Substitutions in a nanobody modelled against a Cyclobacteriaceae response regulator

The starting design is a 126-residue nanobody (VHH) that sits against a response regulator from Cyclobacteriaceae, mainly through its CDR3 loop. The target sequence may represent one domain of that protein.

Target sequence: MKRSFLVVDDHAIVRYGVALLLKKWYLNPVIYQVGNLKDALGILGGKQVDLVFLDINIPDGRGTDMVHDIKKVNDLTKILVFSALDEEHFASRYLLAGVDGYVHKFSEEKVIQIAIDIILRSGKYVSAKAKEALLGAVLNQEIANPLDRLSARELEIASLLVKGFGNLEISNRFNIHASTVSTYKSRIYEKLNVDNIISLAELFAVNRNVG

Starting nanobody sequence: QVQLQESGGGLVMTGGSLRLSCAVSGRNSSDLLMAWFRQAPGKEREFVSGMGRSGGYTYSADSVKDRFTISRDKTKNTVYLQMNSLKPEDTAVYYCAATRYNLLLDDILPLLIKYWGQGTQVTVSS

Modelled complex:
């Protein structure tokens, strides 16, 4: 069967390296390469992709919401997070969001190959280290901090809203139009599933970690 | 919040079939990971079969995977468990379960469940 892959990483050397490995391991693979989430979603909307290599530290990153965005386009698309970010600290939140595996970029080639094979055949690659981190997070109720769904700018704006800043004050602080602030406010409320400032403030009081 | 209502349980002879239904209702109830668990008398509740939030991925316990099939009708917001080739060992209370997390890994999943149905009895006689 001909396999199709999408490599999402803003570093061309990483994309090229992954493409070379895939050509080594699979017969005549179709390989798409993009540097950001917007372009990745564009490919997914128009092309068959069996597995996405997702760098979670990309320019238009949305934290774990990127997983939901990809699955919304095609829920059968498998996602392997391929990241320099520490597995112990990040794997659990992405696995809970629905990725099919998490592998560090500096893993041995054999580990990367095994992860891909498991995901394509049986669905999920979860290392012992990732499973331990996941169990720890669940038992300590540290899973799914809802503020992780916000972009950096959204988190900054949400913090100011909670402190009582109005749209004009926020607009002036960030040198953006008031209509842009309203757009951010709508996104924040939607992402956090809140409909008023009191609920937003309560969510911050319970869930605020320095991100 | 989310409410789960099971139906379709009953008495059936060995080798027979039943289809359990789970009607899902409530706010934001259309995008959930859904699963079936069962509890036989004197035993712990165990995972039977599950379906990811998007419905494309399913997983069933080894003891039932060739006999039971989970499915979803999105228009009715209802989840089904088709149980074929039933054995006395399948006798249990069956529970519909749901979570907003999207991780279908059977040794973790029980810790993630937020919503439980009341259960429906399935009895398989000789």

Residues are numbered sequentially along each chain, not by an antibody scheme. All structures and binding effects described here are computed, and none has been measured.

In CDR3, Tyr101, Leu103 and Leu112 surround target Leu96, with Tyr101 also reaching target Ile143 and Leu103 reaching Lys124 and Leu134. Binder Ile108, Leu111 and Leu112 cover a hydrophobic helical patch formed by target Leu134, Leu135 and Val138. Binder Asn102 makes a backbone hydrogen bond with target Leu96, and binder Asp107 forms a salt bridge with target Lys131. In CDR2, Ser54 rests against target Asp75. Each design is compared with the parent sequence, meaning the best design up to that point.

Ser54Asn with Tyr101Ile comes out behind in the prediction. The design cannot be placed reliably, so its new contacts are unknown. Isoleucine is shorter than tyrosine and may not span target Leu96 and Ile143, but the larger side chain beside target Asp75 could also be responsible.

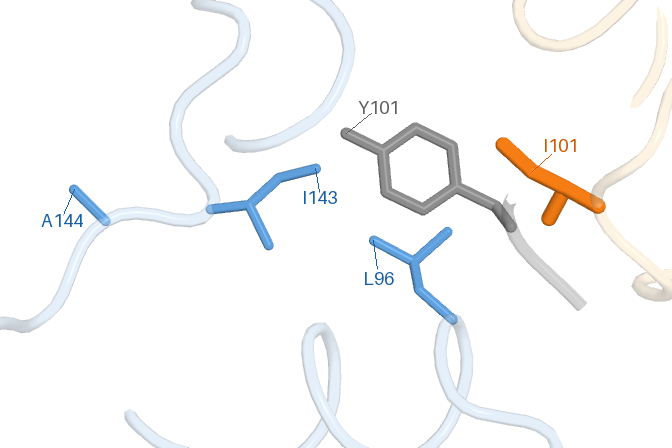
Tyr101Ile near target Leu96, Ile143 and Ala144, with the old side chain in gray, the new one in orange and target residues in blue. The close-ups each come from a single predicted structure, whose polar contacts are dashed; the text goes by what most predictions agree on, which may be fewer bonds.

Tyr57Arg, in CDR2, is expected to enhance affinity and is carried forward. The tyrosine only grazes target Lys78, Ser122 and Gly123. Arginine forms a salt bridge with target Asp100, lies against Leu76 and hydrogen bonds to the backbone of Leu76 and Thr77, although it also approaches the like charges of Lys71 and Lys124. Binder Asn102 gains a backbone hydrogen bond with target Gly98. A flexible polar side chain appears to suit this polar surface better than the ring does.

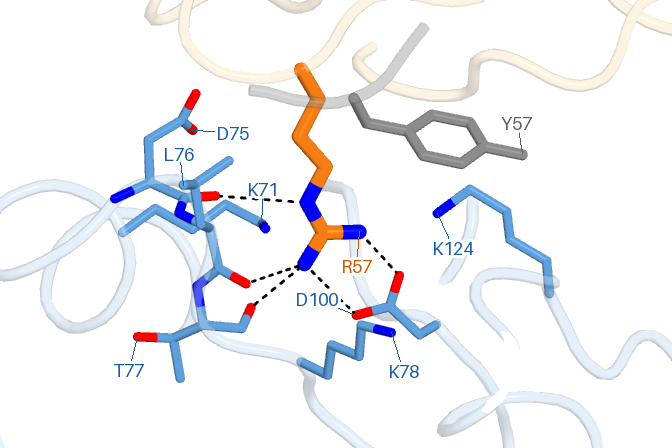
Tyr57Arg among target Lys71, Leu76, Thr77, Asp100 and Lys124.

With Tyr101Lys and Asn102Gly, predicted binding is greatly reduced, and no dependable pose emerges. In the parent, Tyr101 covers target Leu96 and hydrogen bonds to the Ile143 backbone, while Asn102 pairs with the backbone of target Leu96 and Gly98. Lysine brings a charge to a hydrophobic contact, and glycine may loosen the paired backbone. Either could explain the loss.

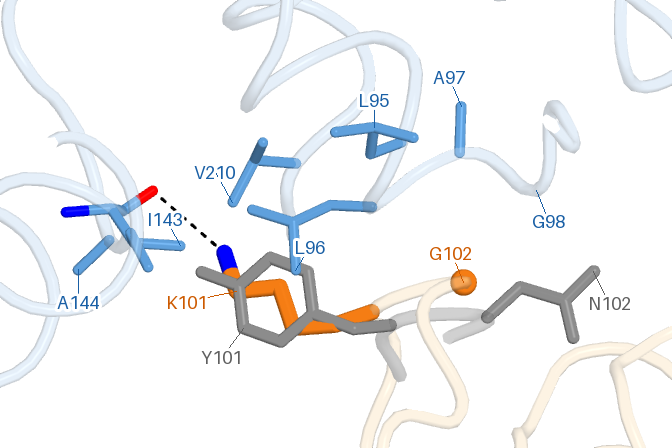
Tyr101Lys and Asn102Gly beside target Leu96, Ala97, Gly98 and Ile143.

Leu112Trp, in CDR3, makes the nanobody far less likely to bind, by the model. The leucine fits against target Leu96, whereas the tryptophan design has no reliable placement. Both side chains are hydrophobic, so the likely problem is too little room for the indole ring.

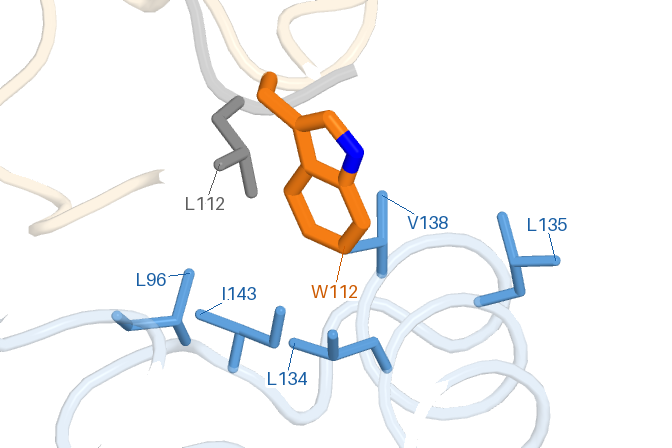
Leu112Trp laid onto the parent's pose, near target Leu96, Leu134, Val138 and Ile143.

Arg57Gln leaves predicted binding essentially unchanged, and the parent keeps its arginine. Glutamine gives up the salt bridge with target Asp100 and the backbone hydrogen bonds, and only brushes the surrounding residues. It also removes a positive charge from beside target Lys71 and Lys124. These effects may cancel, and the salt bridge does not appear to be essential.

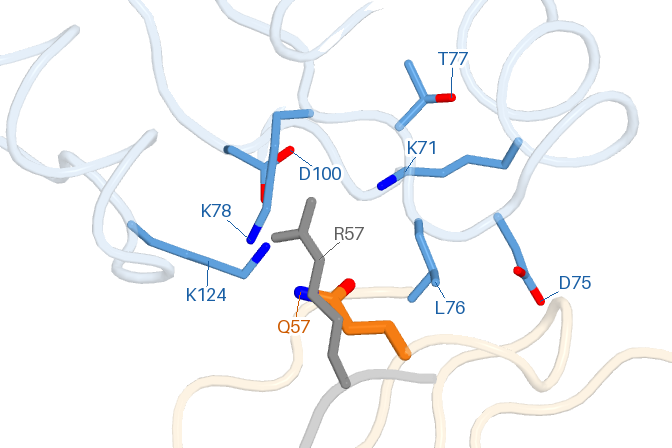
Arg57Gln near target Lys71, Leu76, Asp100 and Lys124.

The design with Arg57Leu and Tyr101Thr is predicted to bind much more weakly. Its position on the target is unresolved. Leucine offers no polar partner to target Asp100 or the nearby backbone, and threonine is probably too small to replace the ring against target Leu96 and Ile143. The two effects cannot be separated.

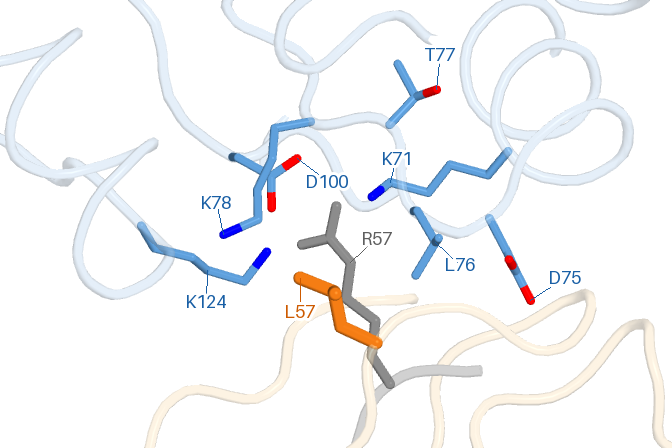
Arg57Leu near target Leu76, Thr77 and Asp100.

Arg57Trp with Ile108Glu falls far behind in the prediction, with no trustworthy pose. Tryptophan puts a bulky ring where arginine meets target Leu76, Thr77 and Asp100. In CDR3, glutamate puts a charge where isoleucine touches target Leu135, and burying a carboxylate is usually costly. Both are plausible causes.

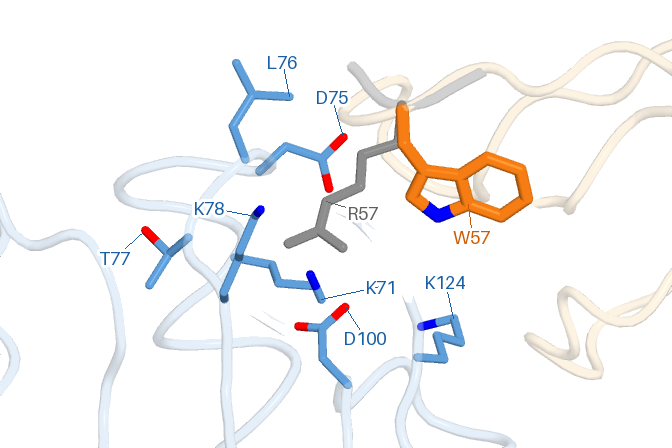
Arg57Trp laid onto the parent's pose, near target Leu76, Thr77, Asp100 and Lys124.

Combining Ser54Lys and Leu111Val is expected to reduce affinity. The parent's Ser54 touches target Asp75 and its Leu111 touches target Val138, but the model does not settle on an arrangement for the new pair. Valine may fall short of Val138, and any attraction between lysine and Asp75 is not enough to offset the loss.

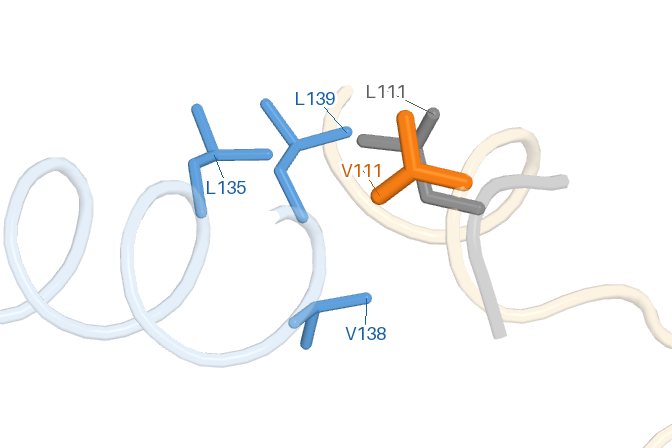
Leu111Val beside target Leu135, Val138 and Leu139.

Predicted binding is sharply reduced by Arg57His with Asn102Leu, and the pose is uncertain. Histidine lacks the reach of arginine toward target Asp100. Leucine could in principle retain the backbone bonds to target Leu96 and Gly98, but it replaces a small polar side chain beside Ala97 and Gly98 with a nonpolar one. Neither substitution can be blamed individually.

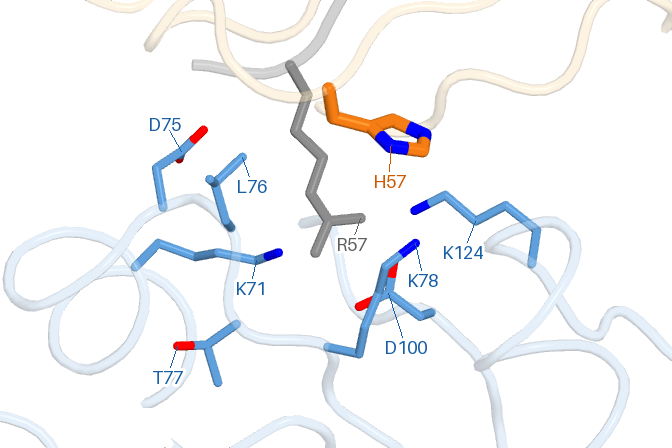
Arg57His near target Lys71, Leu76, Thr77 and Asp100.

By the model, a design carrying Asn102Phe and Leu104Lys is much less likely to bind. It yields no credible complex. Phenylalanine may crowd the close approach to target Ala97 and Gly98. Leu104, also in CDR3, only skims target Lys124, but a lysine there could be repelled by it.

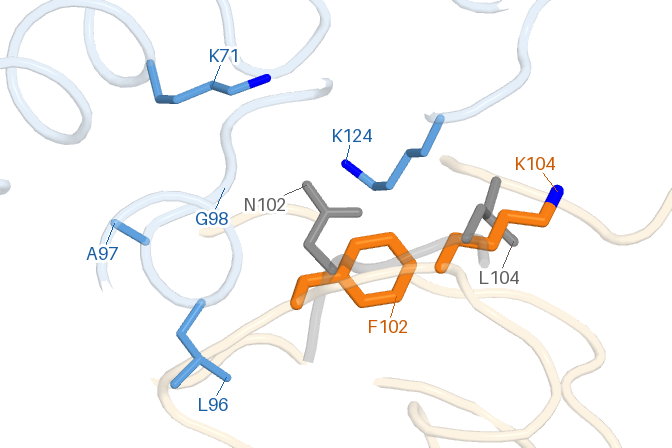
Asn102Phe and Leu104Lys near target Lys71, Leu96, Gly98 and Lys124.

Asn102Trp alone is expected to reduce affinity greatly, and the binder is not reliably positioned. This result ties a loss to position 102 itself. The asparagine's hydrogen bonds to target Leu96 and Gly98 use backbone atoms, so a large side chain probably interferes by keeping the two backbones apart. That reading also fits the leucine and phenylalanine designs, while glycine would need a different explanation, such as added flexibility.

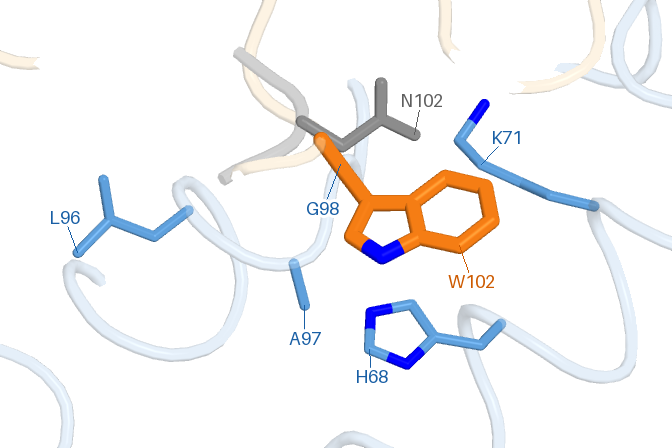
Asn102Trp near target His68, Lys71, Leu96 and Gly98.

Ile108Val with Leu112Ile comes out about level in the prediction and is not carried forward. Position 108 trades contact with target Leu135 for Leu134, while Ile112 keeps target Leu96 and also meets Val138. This hydrophobic patch seems to accept modest rearrangement among aliphatic side chains.

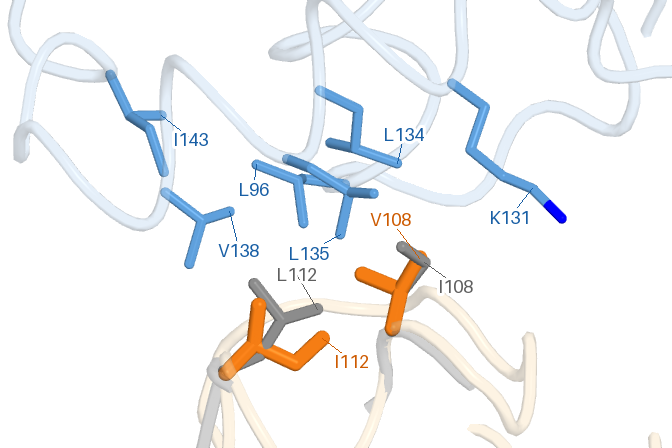
Ile108Val and Leu112Ile against target Leu96, Leu134, Leu135 and Val138.

The pair Gly56Asp and Ile108Val is predicted to bind more weakly, and its contacts cannot be assigned. In the parent, the backbone of CDR2 Gly56 hydrogen bonds to target Asp75, so an aspartate there could bring two negative charges together. Since Val108 is tolerated in the preceding design, Gly56Asp is the likelier cause, although Ile112 may have compensated in that case.

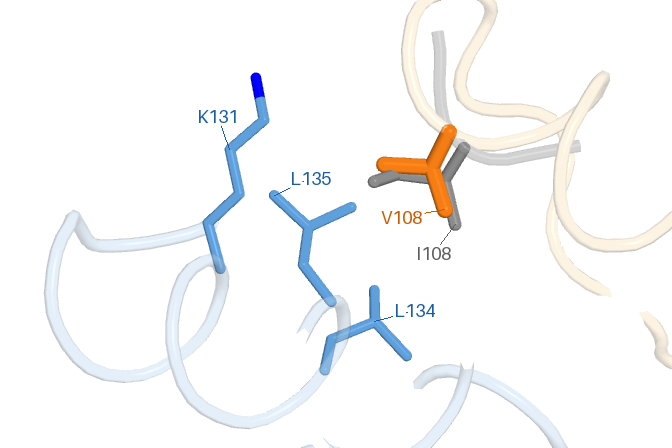
Ile108Val beside target Lys131, Leu134 and Leu135.

Arg57Tyr with Tyr101Leu comes out far behind in the prediction, without a well-defined pose. The first substitution restores the starting residue, which lacks arginine's bonds to target Asp100 and the nearby backbone. The second removes the ring against target Leu96 and Ile143. The loss exceeds the earlier gain from arginine, suggesting that leucine is also a poor replacement at 101.

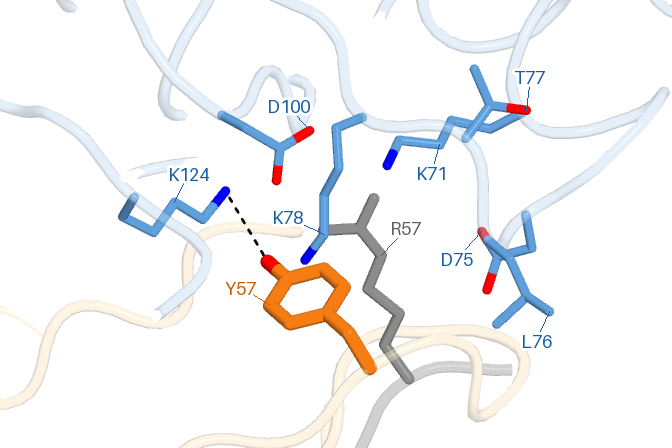
Arg57Tyr near target Leu76, Thr77, Lys78 and Asp100.

With Asn102Asp and Asp107Trp, predicted binding is improved, and this design becomes the parent sequence. Asp102 keeps the backbone bond to target Leu96, loses the one to Gly98 and forms a salt bridge with target Lys71. Trp107 gives up the salt bridge to target Lys131 and instead lies across Lys131, Leu134 and Leu135. The pose shifts: binder Tyr101 gains a hydrogen bond to the target Ala144 backbone, Arg57 loses its packing against target Leu76, and Ile108 leaves target Leu135. Aspartate preserves the size of asparagine and tryptophan covers more hydrophobic surface, so either or both may contribute.

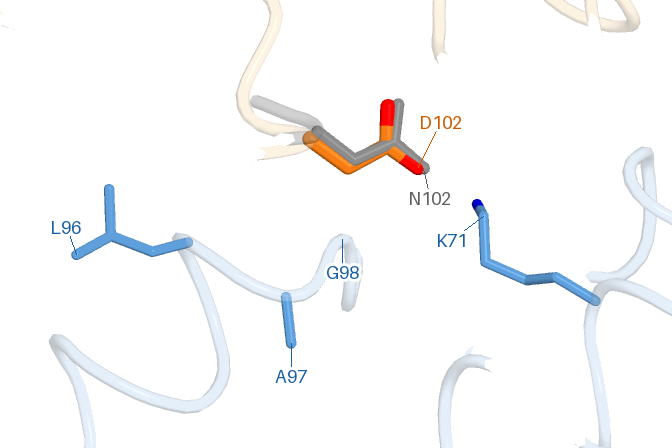
Asn102Asp near target Lys71, Leu96, Ala97 and Gly98.

Adding Gly52Ser and Ser54Arg in CDR2 gives a design predicted to bind more tightly, and both are carried forward. Gly52 has no steady contact, and serine only just reaches target Asp75. Arg54 extends along target Lys71 and Lys72 as well as Asp75, with no salt bridge evident. Meanwhile, binder Asp102 loses its salt bridge with target Lys71 and sits near the like charge of Asp75, and binder Leu111 leaves target Val138. The broader contact at 54 may outweigh these costs, though serine could also help by shaping the loop.

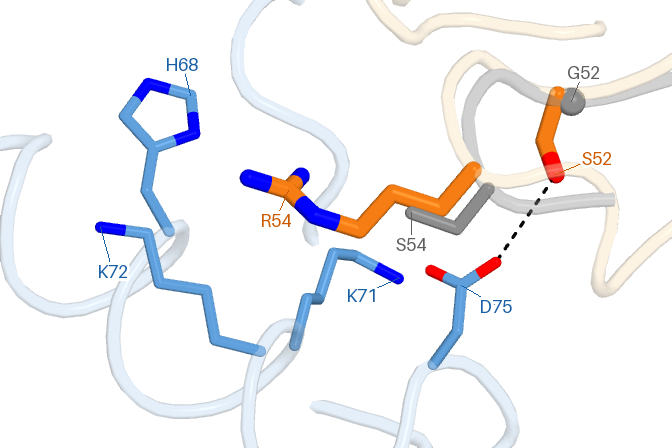
Gly52Ser and Ser54Arg near target His68, Lys71, Lys72 and Asp75.

Leu104Pro is far less likely to bind, by the model, and cannot be positioned with confidence. The leucine's marginal contact with target Lys124 does not explain so large a loss. Proline restricts the backbone and removes an amide hydrogen, so it may distort CDR3 next to Asp102 and Leu103.

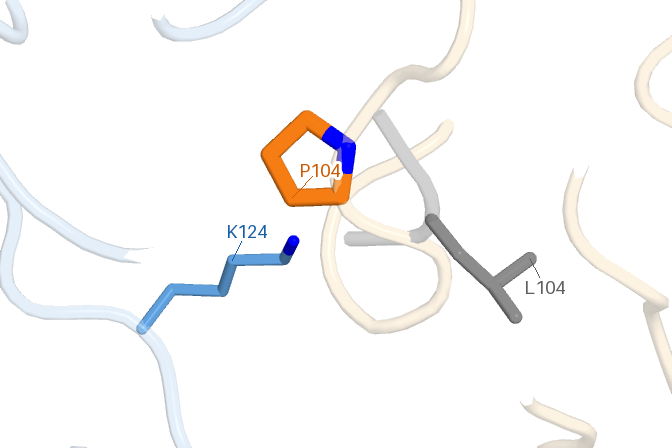
Leu104Pro laid onto the parent's pose, beside target Lys124.

Arg54Lys with Tyr101Phe is expected to reduce affinity substantially. Lysine retains contact with target Asp75 but not with Lys71 or Lys72. Phenylalanine still meets target Leu96 and Ile143, and binder Asp102 is no longer close to target Asp75. The visible loss is at 54, suggesting that positive charge alone does not substitute for arginine, but the missing tyrosine hydroxyl may also matter.

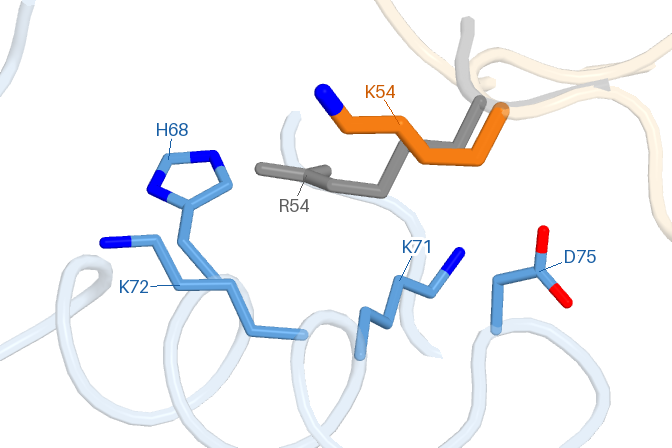
Arg54Lys near target His68, Lys71, Lys72 and Asp75.

The best design overall carries Gly52Ser, Ser54Arg, Tyr57Arg, Asn102Asp and Asp107Trp. It comes out far ahead of the starting design in the prediction, and its modelled interface is moderately confident.

Final nanobody sequence: QVQLQESGGGLVMTGGSLRLSCAVSGRNSSDLLMAWFRQAPGKEREFVSGMSRRGGRTYSADSVKDRFTISRDKTKNTVYLQMNSLKPEDTAVYYCAATRYDLLLDWILPLLIKYWGQGTQVTVSS

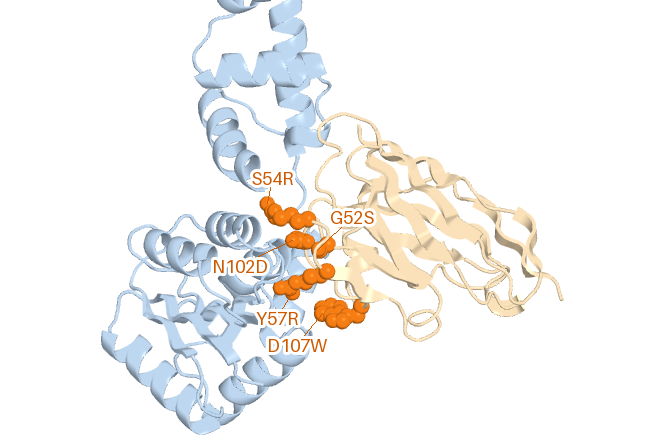
The final complex, with the target in pale blue, the nanobody in pale orange and side chains that differ from the start as orange spheres.

The predictions favor a binder that covers the target's hydrophobic Leu96, Leu134, Leu135, Val138 and Ile143 with CDR3. Tyr101, Leu103, Trp107, Ile108 and Leu112 carry this contact, and Leu105 rests against target Lys124. Positions 108 and 112 suit aliphatic side chains of moderate size. Tyrosine is preferred at 101, although every replacement there is accompanied by another substitution. Position 102 suits a small polar residue, asparagine or aspartate, whose backbone pairs with target Leu96. The support for Trp107 is shared with Asp102.

On the polar side, around target Lys71, Lys72, Asp75 and Asp100, the predictions favor Arg54 together with Ser52, glycine at 56, and a flexible polar residue at 57, where arginine and glutamine perform alike. They argue most directly against tryptophan at 102 or 112 and proline at 104. Less certainly, because the evidence comes from paired substitutions, they also disfavor an acidic residue at 56 or 108 and lysine at 54.